The target is a toxin of the RelE/ParE family, from a type II toxin-antitoxin system. Its site combines a beta strand with the neighbouring helices.

Target sequence: MEFYSVLLKPSVEKDFRGLPKAILSRVFSAIENLGEEPFPSKAAKLEGMDRTFRIRIGDYRIIYEVEKTKKVITILYVRHRREVYRRF

The starting design, a 74-residue minibinder: QKLPEKIFFPDGEHAIENGKKFFTSIAEMLANGDDKKQAKRAKELLKEIEEADKKGFTQEDINKFWSDLKNIAQ

Backbone model:
Amino acid sequence: MEFYSVLLKPSVEKDFRGLPKAILSRVFSAIENLGEEPFPSKAAKLEGMDRTFRIRIGDYRIIYEVEKTKKVITILYVRHRREVYRRF
Amino acid sequence: QKLPEKIFFPDGEHAIENGKKFFTSIAEMLANGDDKKQAKRAKELLKEIEEADKKGFTQEDINKFWSDLKNIAQ
């Protein structure tokens, strides 16, 4: 069985500090599980972005990229849904 | 031999330091929180992080401290 490496950008630390207690533990678990399953059924590809996906945890979103060739997931943001801005 | 396959922090030579900063920051947040049992466990984890740093922080420490924080946050 081969896992994906899961990288957290340094800026994600601040995002974690803003999470409610109940959300924090779920976010830890969801990120860990991405290493085994980079495309879980609950994940949605972000429109207009390449290789970028989101997972919904309550009112929060884990935003991540998947590089299939290198088998790497990069956690970009963990933000409240109201803080996920469109850039169009 | 396989490399550990769980959690990594980017930037090559800074990866270990970035991981240490992450765990220290989150453990400090929990240590200062209102849940007294969680705060006590987080303070204990901070001591473990400091001791691991003195011995040379490793990828195995990163994997362990990730799991410890997950369990403390529950």

At the start, a binder strand paired with the target strand around Val6 and Leu8, while binder helices 1 and 3 covered the target surface running from Glu13 to Glu32. All structures and binding outcomes here are computed predictions, with no measurements behind them. Each trial made one swap in the baseline, meaning the best design up to that point.

## Trial 1: Pro4Asn

Binder Pro4 sat in a loop and made no lasting contact with the target. Pro4Asn gave a gain in predicted affinity and became the baseline. The asparagine made no lasting contact either, but binder Lys6 gained a salt bridge to target Glu36, binder Leu30 met target Lys21, and binder Lys70 gained a backbone hydrogen bond with target Ser25. The benefit was probably indirect, perhaps a small shift in how the binder sat.

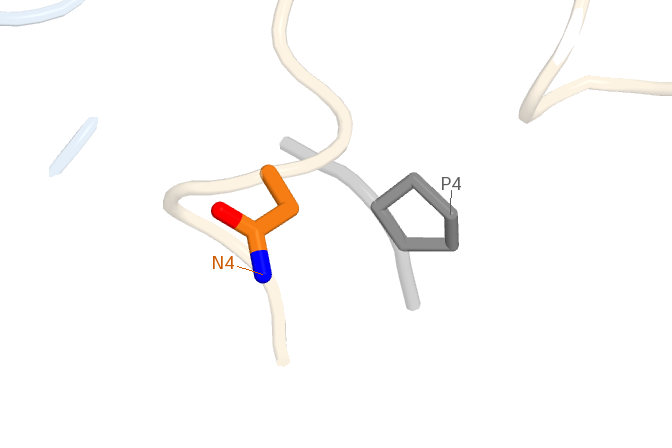
Pro4Asn, with the old binder laid onto the new pose, the old side chain gray and the new one orange; target residues, otherwise blue, are too distant to appear. Dashes in these pictures mark polar contacts in a single prediction; the text follows the consensus of the predictions, so the two can differ.

## Trial 2: Phe22Lys

Binder Phe22, in helix 1, nestled among target Leu8, Glu13, Phe16 and Phe28. Phe22Lys likely made the binder far looser than the baseline and was dropped. The variant could not be placed reliably on the target, so its contacts are unknown. Burying a charge in this largely nonpolar patch would presumably be costly.

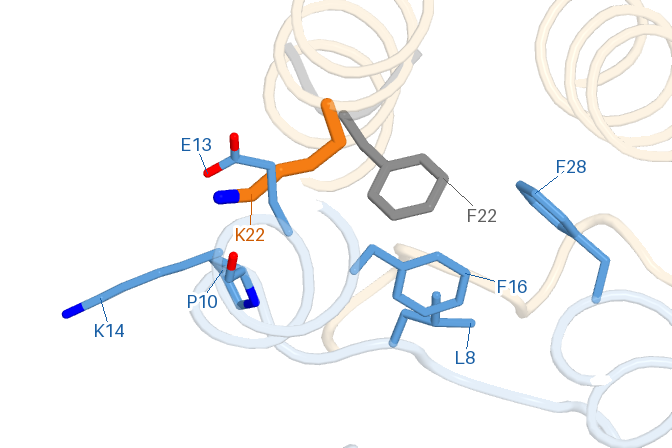
Phe22Lys laid onto the earlier design's pose, near target Leu8, Glu13, Phe16 and Phe28.

## Trial 3: Trp66Val

From helix 3, binder Trp66 lay against target Leu8, Phe28 and Ile31. Predicted affinity with Trp66Val was severely compromised, so tryptophan stayed. Valine only grazed target Glu32, while binder Lys6 lost its salt bridge and binder Ile7 left target Val6. The small side chain apparently could not fill the space occupied by the indole ring.

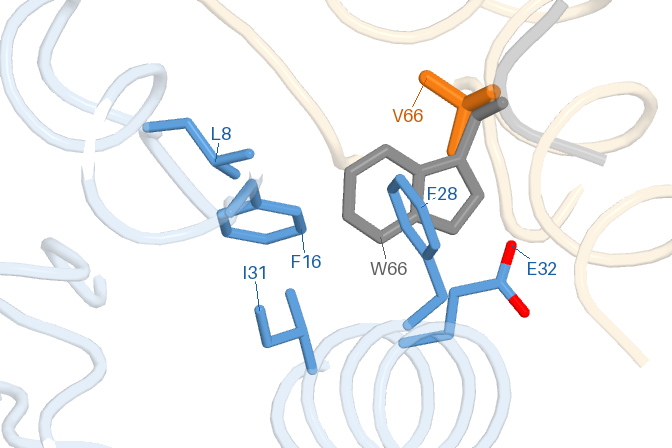
Trp66Val with target Leu8, Phe28, Ile31 and Glu32.

## Trial 4: Leu69Ala

Binder Leu69, also in helix 3, rested on target Phe28. Checked in silico, Leu69Ala looked like a wash and was not kept. Alanine still reached the same ring, suggesting that the rest of the leucine added little.

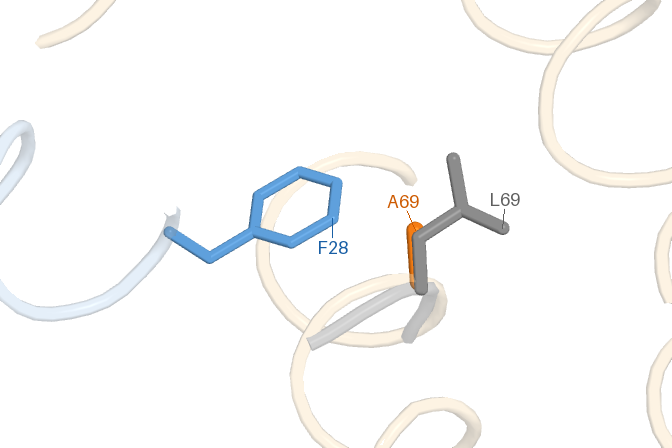
Leu69Ala beside target Phe28.

## Trial 5: Met29Phe

Binder Met29, in helix 1, lay along target Arg17. Met29Phe brought a loss in predicted affinity and was set aside. Phenylalanine kept that contact, but binder Phe22 parted from target Phe28, and binder Lys70 lost its hydrogen bond to target Ser25. A rigid ring may have fitted less easily than flexible methionine, disturbing the packing elsewhere.

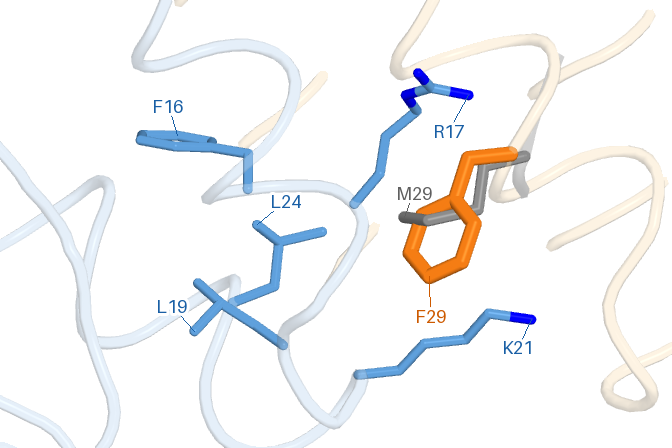
Met29Phe with target Phe16, Arg17, Lys21 and Leu24.

## Trial 6: Phe9Asn

Phe9, in the binder strand, touched target Leu8. Phe9Asn was predicted to make a looser binder, and the baseline stood. Asparagine found no stable partner. Binder Ile7 and Phe8 made new contacts with target Leu8, but binder Lys6 lost its bonds to target Val6 and Glu36. The phenylalanine probably helped hold the paired strands in alignment.

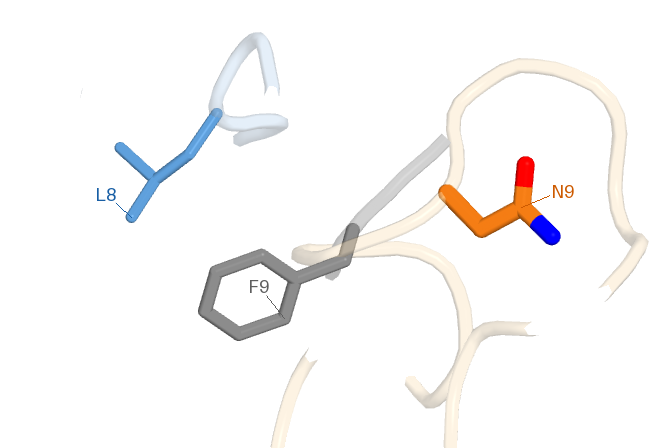
Phe9Asn beside target Leu8.

## Trial 7: Ser25Pro

Binder Ser25, in helix 1, touched target Glu13 and hydrogen-bonded to it. Modelled affinity was compromised by Ser25Pro, which was discarded. Proline contacted target Glu13 and Arg17 without the hydrogen bond, and contacts shifted elsewhere, with binder Phe22 trading target Phe28 for Val12. Proline lacks both a hydroxyl and a backbone NH, so the lost bond and a strained helix are both plausible causes.

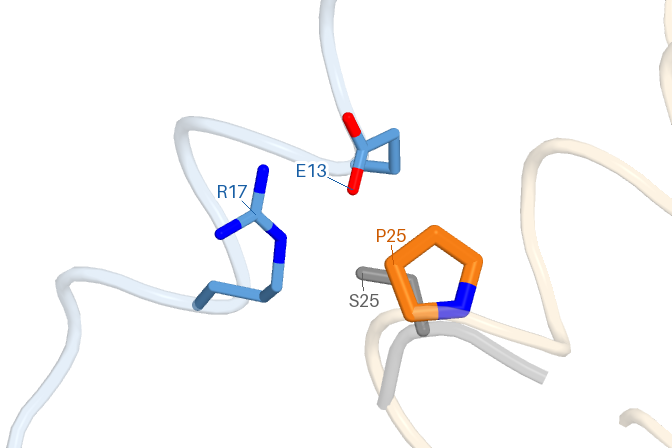
Ser25Pro with target Glu13 and Arg17.

## Trial 8: Gln74Arg

Gln74, the binder's C-terminal residue, leaned on target Ser25. In the computed comparison, Gln74Arg came out about even, leaving the baseline unchanged. Arginine only brushed that serine; binder Trp66 gained a hydrogen bond to target Glu32, and binder Pro10 left target Leu7. Chain ends are often mobile, which may explain the tolerance.

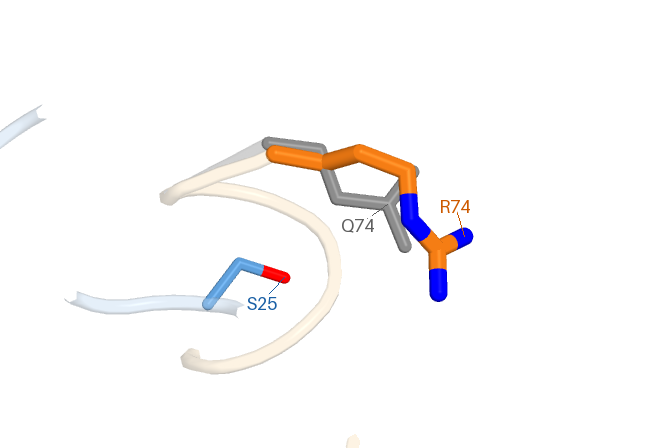
Gln74Arg beside target Ser25.

## Trial 9: Pro10Gln

Binder Pro10, in the loop just after the strand, touched target Leu7, Leu8 and Lys9. Pro10Gln raised predicted affinity and joined Asn4 in the baseline. Glutamine still lay against target Leu7 and Lys9, and its backbone now hydrogen-bonded to that of target Leu8. Replacing proline frees a backbone NH, which probably let the strand pairing extend. The benefit may therefore owe little to glutamine's own side chain.

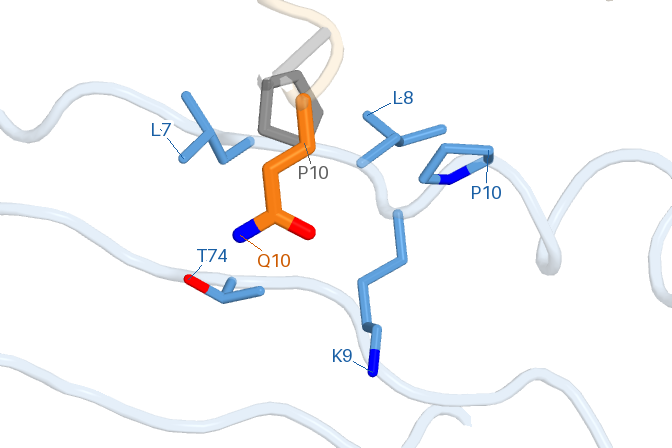
Pro10Gln with target Leu7, Leu8 and Lys9.

## Trial 10: Leu69Trp

Binder Leu69 still rested on target Phe28. Leu69Trp was expected to bind much more loosely than the baseline and was rejected. Tryptophan kept the contact, but binder Lys70 and Ala73 lost their interactions with target Ser25, while binder Ile7 and Trp66 picked up target Glu32. Since alanine had been tolerated here, excess bulk displacing helix 3 is the likely explanation.

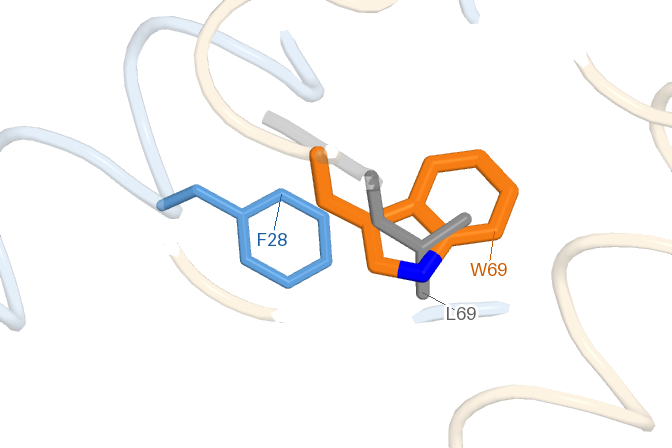
Leu69Trp beside target Phe28.

## Trial 11: Lys21Ile

Binder Lys21, in helix 1, made only glancing contact with target Glu13. Predicted affinity was essentially unaltered by Lys21Ile, and lysine was retained. Isoleucine had no persistent contact with the target, consistent with a position at the margin of the interface.

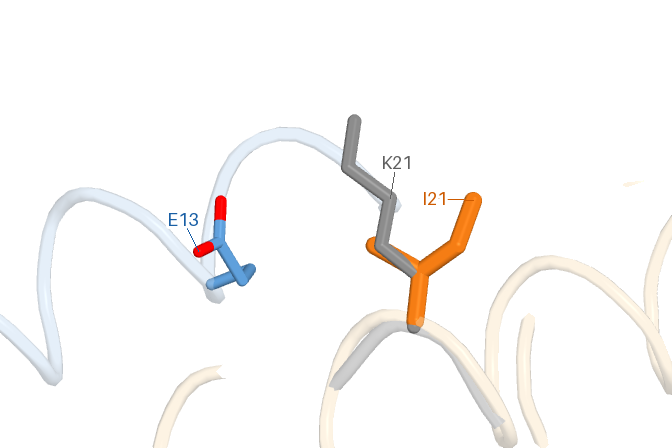
Lys21Ile near target Glu13.

## Trial 12: Ile7Trp

Ile7, in the binder strand, sat against target Val6. In silico, Ile7Trp looked like a major downgrade and was not adopted. Tryptophan additionally reached target Ile31 and Glu32, but binder Lys70 lost its hold on target Ser25 and Ser29. The large ring may have crowded the space beside helix 3. Touching more of the target need not mean fitting it better.

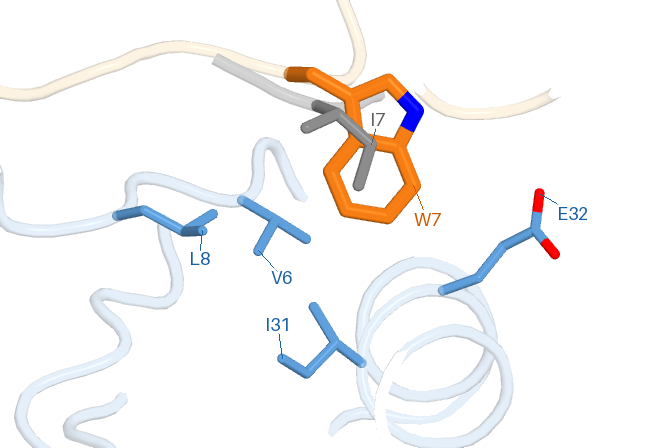
Ile7Trp with target Val6, Leu8, Ile31 and Glu32.

## Trial 13: Phe8Tyr

In the strand, binder Phe8 covered target Ser5 and Leu7 while its backbone hydrogen-bonded to target Val6 and Leu8. Phe8Tyr left predicted affinity at parity and was not carried forward. Tyrosine preserved all these contacts, so its hydroxyl seemed easy to accommodate. Binder Lys6 lost its salt bridge to target Glu36, suggesting that this bridge was not essential.

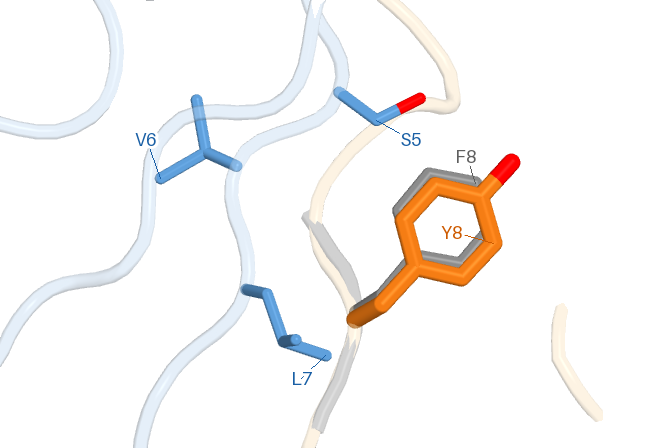
Phe8Tyr with target Ser5, Val6 and Leu7.

## Trial 14: Leu30Trp

Binder Leu30, in helix 1, fitted against target Lys21 and Leu24. Leu30Trp loosened predicted binding, so leucine stayed. Tryptophan held only target Leu24, and although binder Asp35 gained a salt bridge to target Lys21, binder Phe22 lost target Phe28 and binder Lys70 lost target Ser25 and Ser29. The added bulk probably pushed the helices out of position.

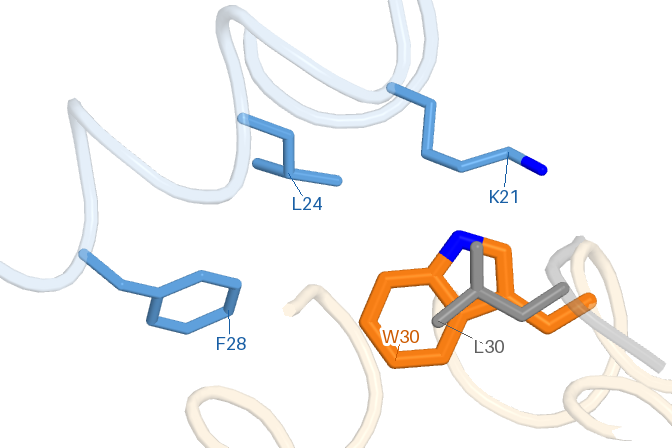
Leu30Trp with target Lys21, Leu24 and Phe28.

## Trial 15: Lys70Val

Binder Lys70, in helix 3, lay across target Phe28 and Ser29, with a salt bridge to target Glu32 and a backbone hydrogen bond with target Ser25. Computed affinity was compromised by Lys70Val, and the swap was dropped. Valine kept only target Phe28, and binder Leu30 came away from its partners too. Lysine seemed to suit this spot because its long nonpolar stem can cover a ring while its charged tip reaches an acid.

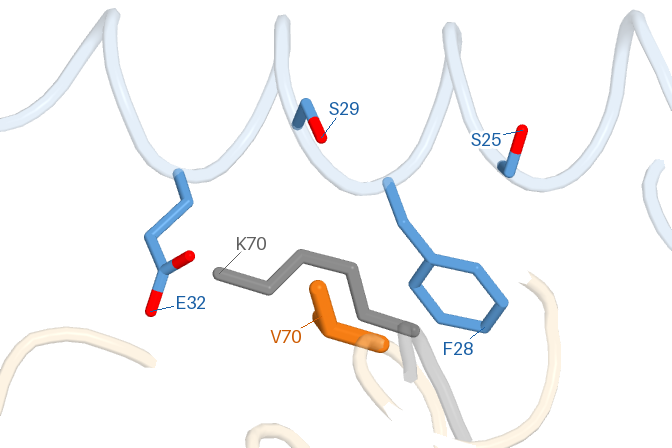
Lys70Val with target Ser25, Phe28, Ser29 and Glu32.

## Trial 16: Leu69Ala

Binder Leu69, against target Phe28, was again swapped for alanine, now with Gln10 in the baseline. The prediction once more looked like a wash, and leucine remained. Alanine maintained the contact, supporting the idea that a small side chain sufficed here.

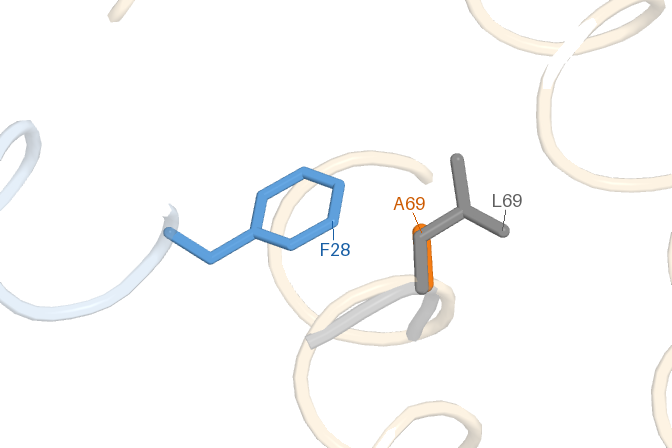
Leu69Ala next to target Phe28.

## Trial 17: Phe8Trp

Binder Phe8 lay over target Ser5 and Leu7, with its backbone paired to the target strand. Phe8Trp yielded about the same predicted affinity, and the baseline held. Tryptophan lost target Ser5 but kept target Leu7 and the backbone bonds. Together with the tyrosine result, this suggests that the choice of aromatic ring mattered little while the pairing survived.

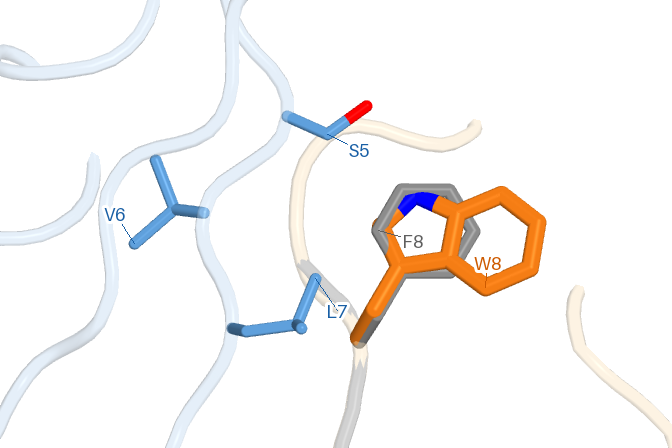
Phe8Trp with target Ser5, Val6 and Leu7.

## Trial 18: Ala73Gly

Binder Ala73, at the end of helix 3, touched target Leu24 and Ser25. Ala73Gly was predicted to bind neither tighter nor looser and was not kept. Glycine merely skimmed target Ser25, while binder Ile7 gained contact with target Glu32. The methyl group apparently contributed little, or its loss was offset.

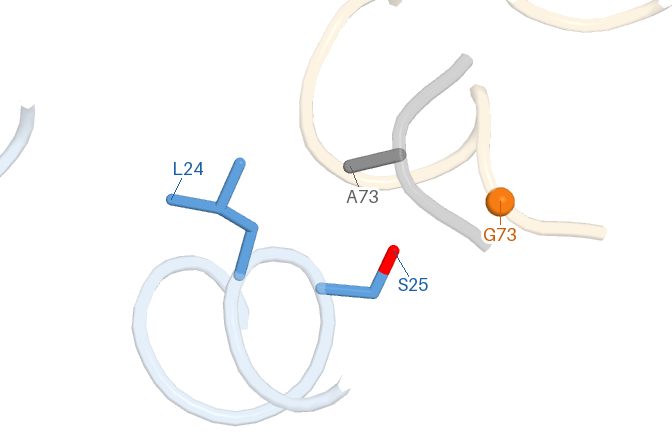
Ala73Gly with target Leu24 and Ser25.

## Trial 19: Leu30Asp

Binder Leu30 presented a nonpolar surface to target Lys21 and Leu24. With Leu30Asp, predicted affinity was badly compromised, and the swap was rejected. Aspartate formed a salt bridge to target Lys21 but gave up the packing against both residues. The charge pair probably could not repay that loss and the cost of stripping water from a carboxylate.

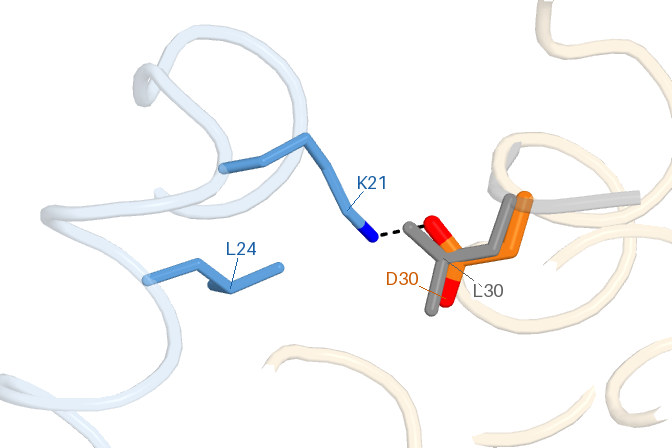
Leu30Asp with target Lys21 and Leu24.

## What the target wants

The best design overall carried Pro4Asn/Pro10Gln. It was predicted to bind far better than the start, and its interface was modelled with confidence.

Final sequence: QKLNEKIFFQDGEHAIENGKKFFTSIAEMLANGDDKKQAKRAKELLKEIEEADKKGFTQEDINKFWSDLKNIAQ

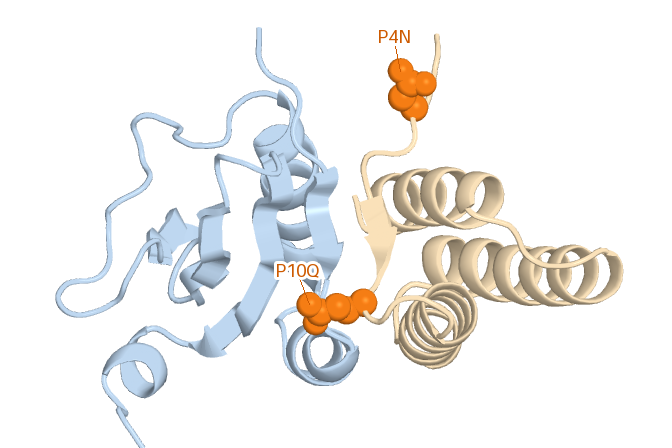
The final complex, with the target pale blue, the binder pale orange and the side chains changed by Pro4Asn/Pro10Gln as orange spheres.

The predictions favor a binder that pairs its backbone with target Val6 and Leu8, with a residue at binder position 10 that can extend this pairing, as glutamine did. Along the binder strand, they favor isoleucine over bulky tryptophan at 7, accept phenylalanine, tyrosine or tryptophan at 8, and prefer phenylalanine to polar asparagine at 9. Asparagine was preferred to proline at binder position 4, though no direct contact explained why.

Over target Leu8, Phe16, Phe28 and Ile31, the predictions favor large aromatic side chains, supplied by binder Phe22 and Trp66. Around this core, the preferred binder residues were a hydrogen-bonding serine at 25, a flexible methionine at 29, a medium-sized nonpolar leucine at 30, and a lysine at 70 reaching target Glu32. Binder positions 21, 73 and 74 tolerated the swaps tried, and 69 could shrink to alanine.

In the binder, the predictions argue against a charge at 22 or 30, a small side chain at 66, proline at 25, valine at 70, and bulky rings at 7, 29, 30 or 69.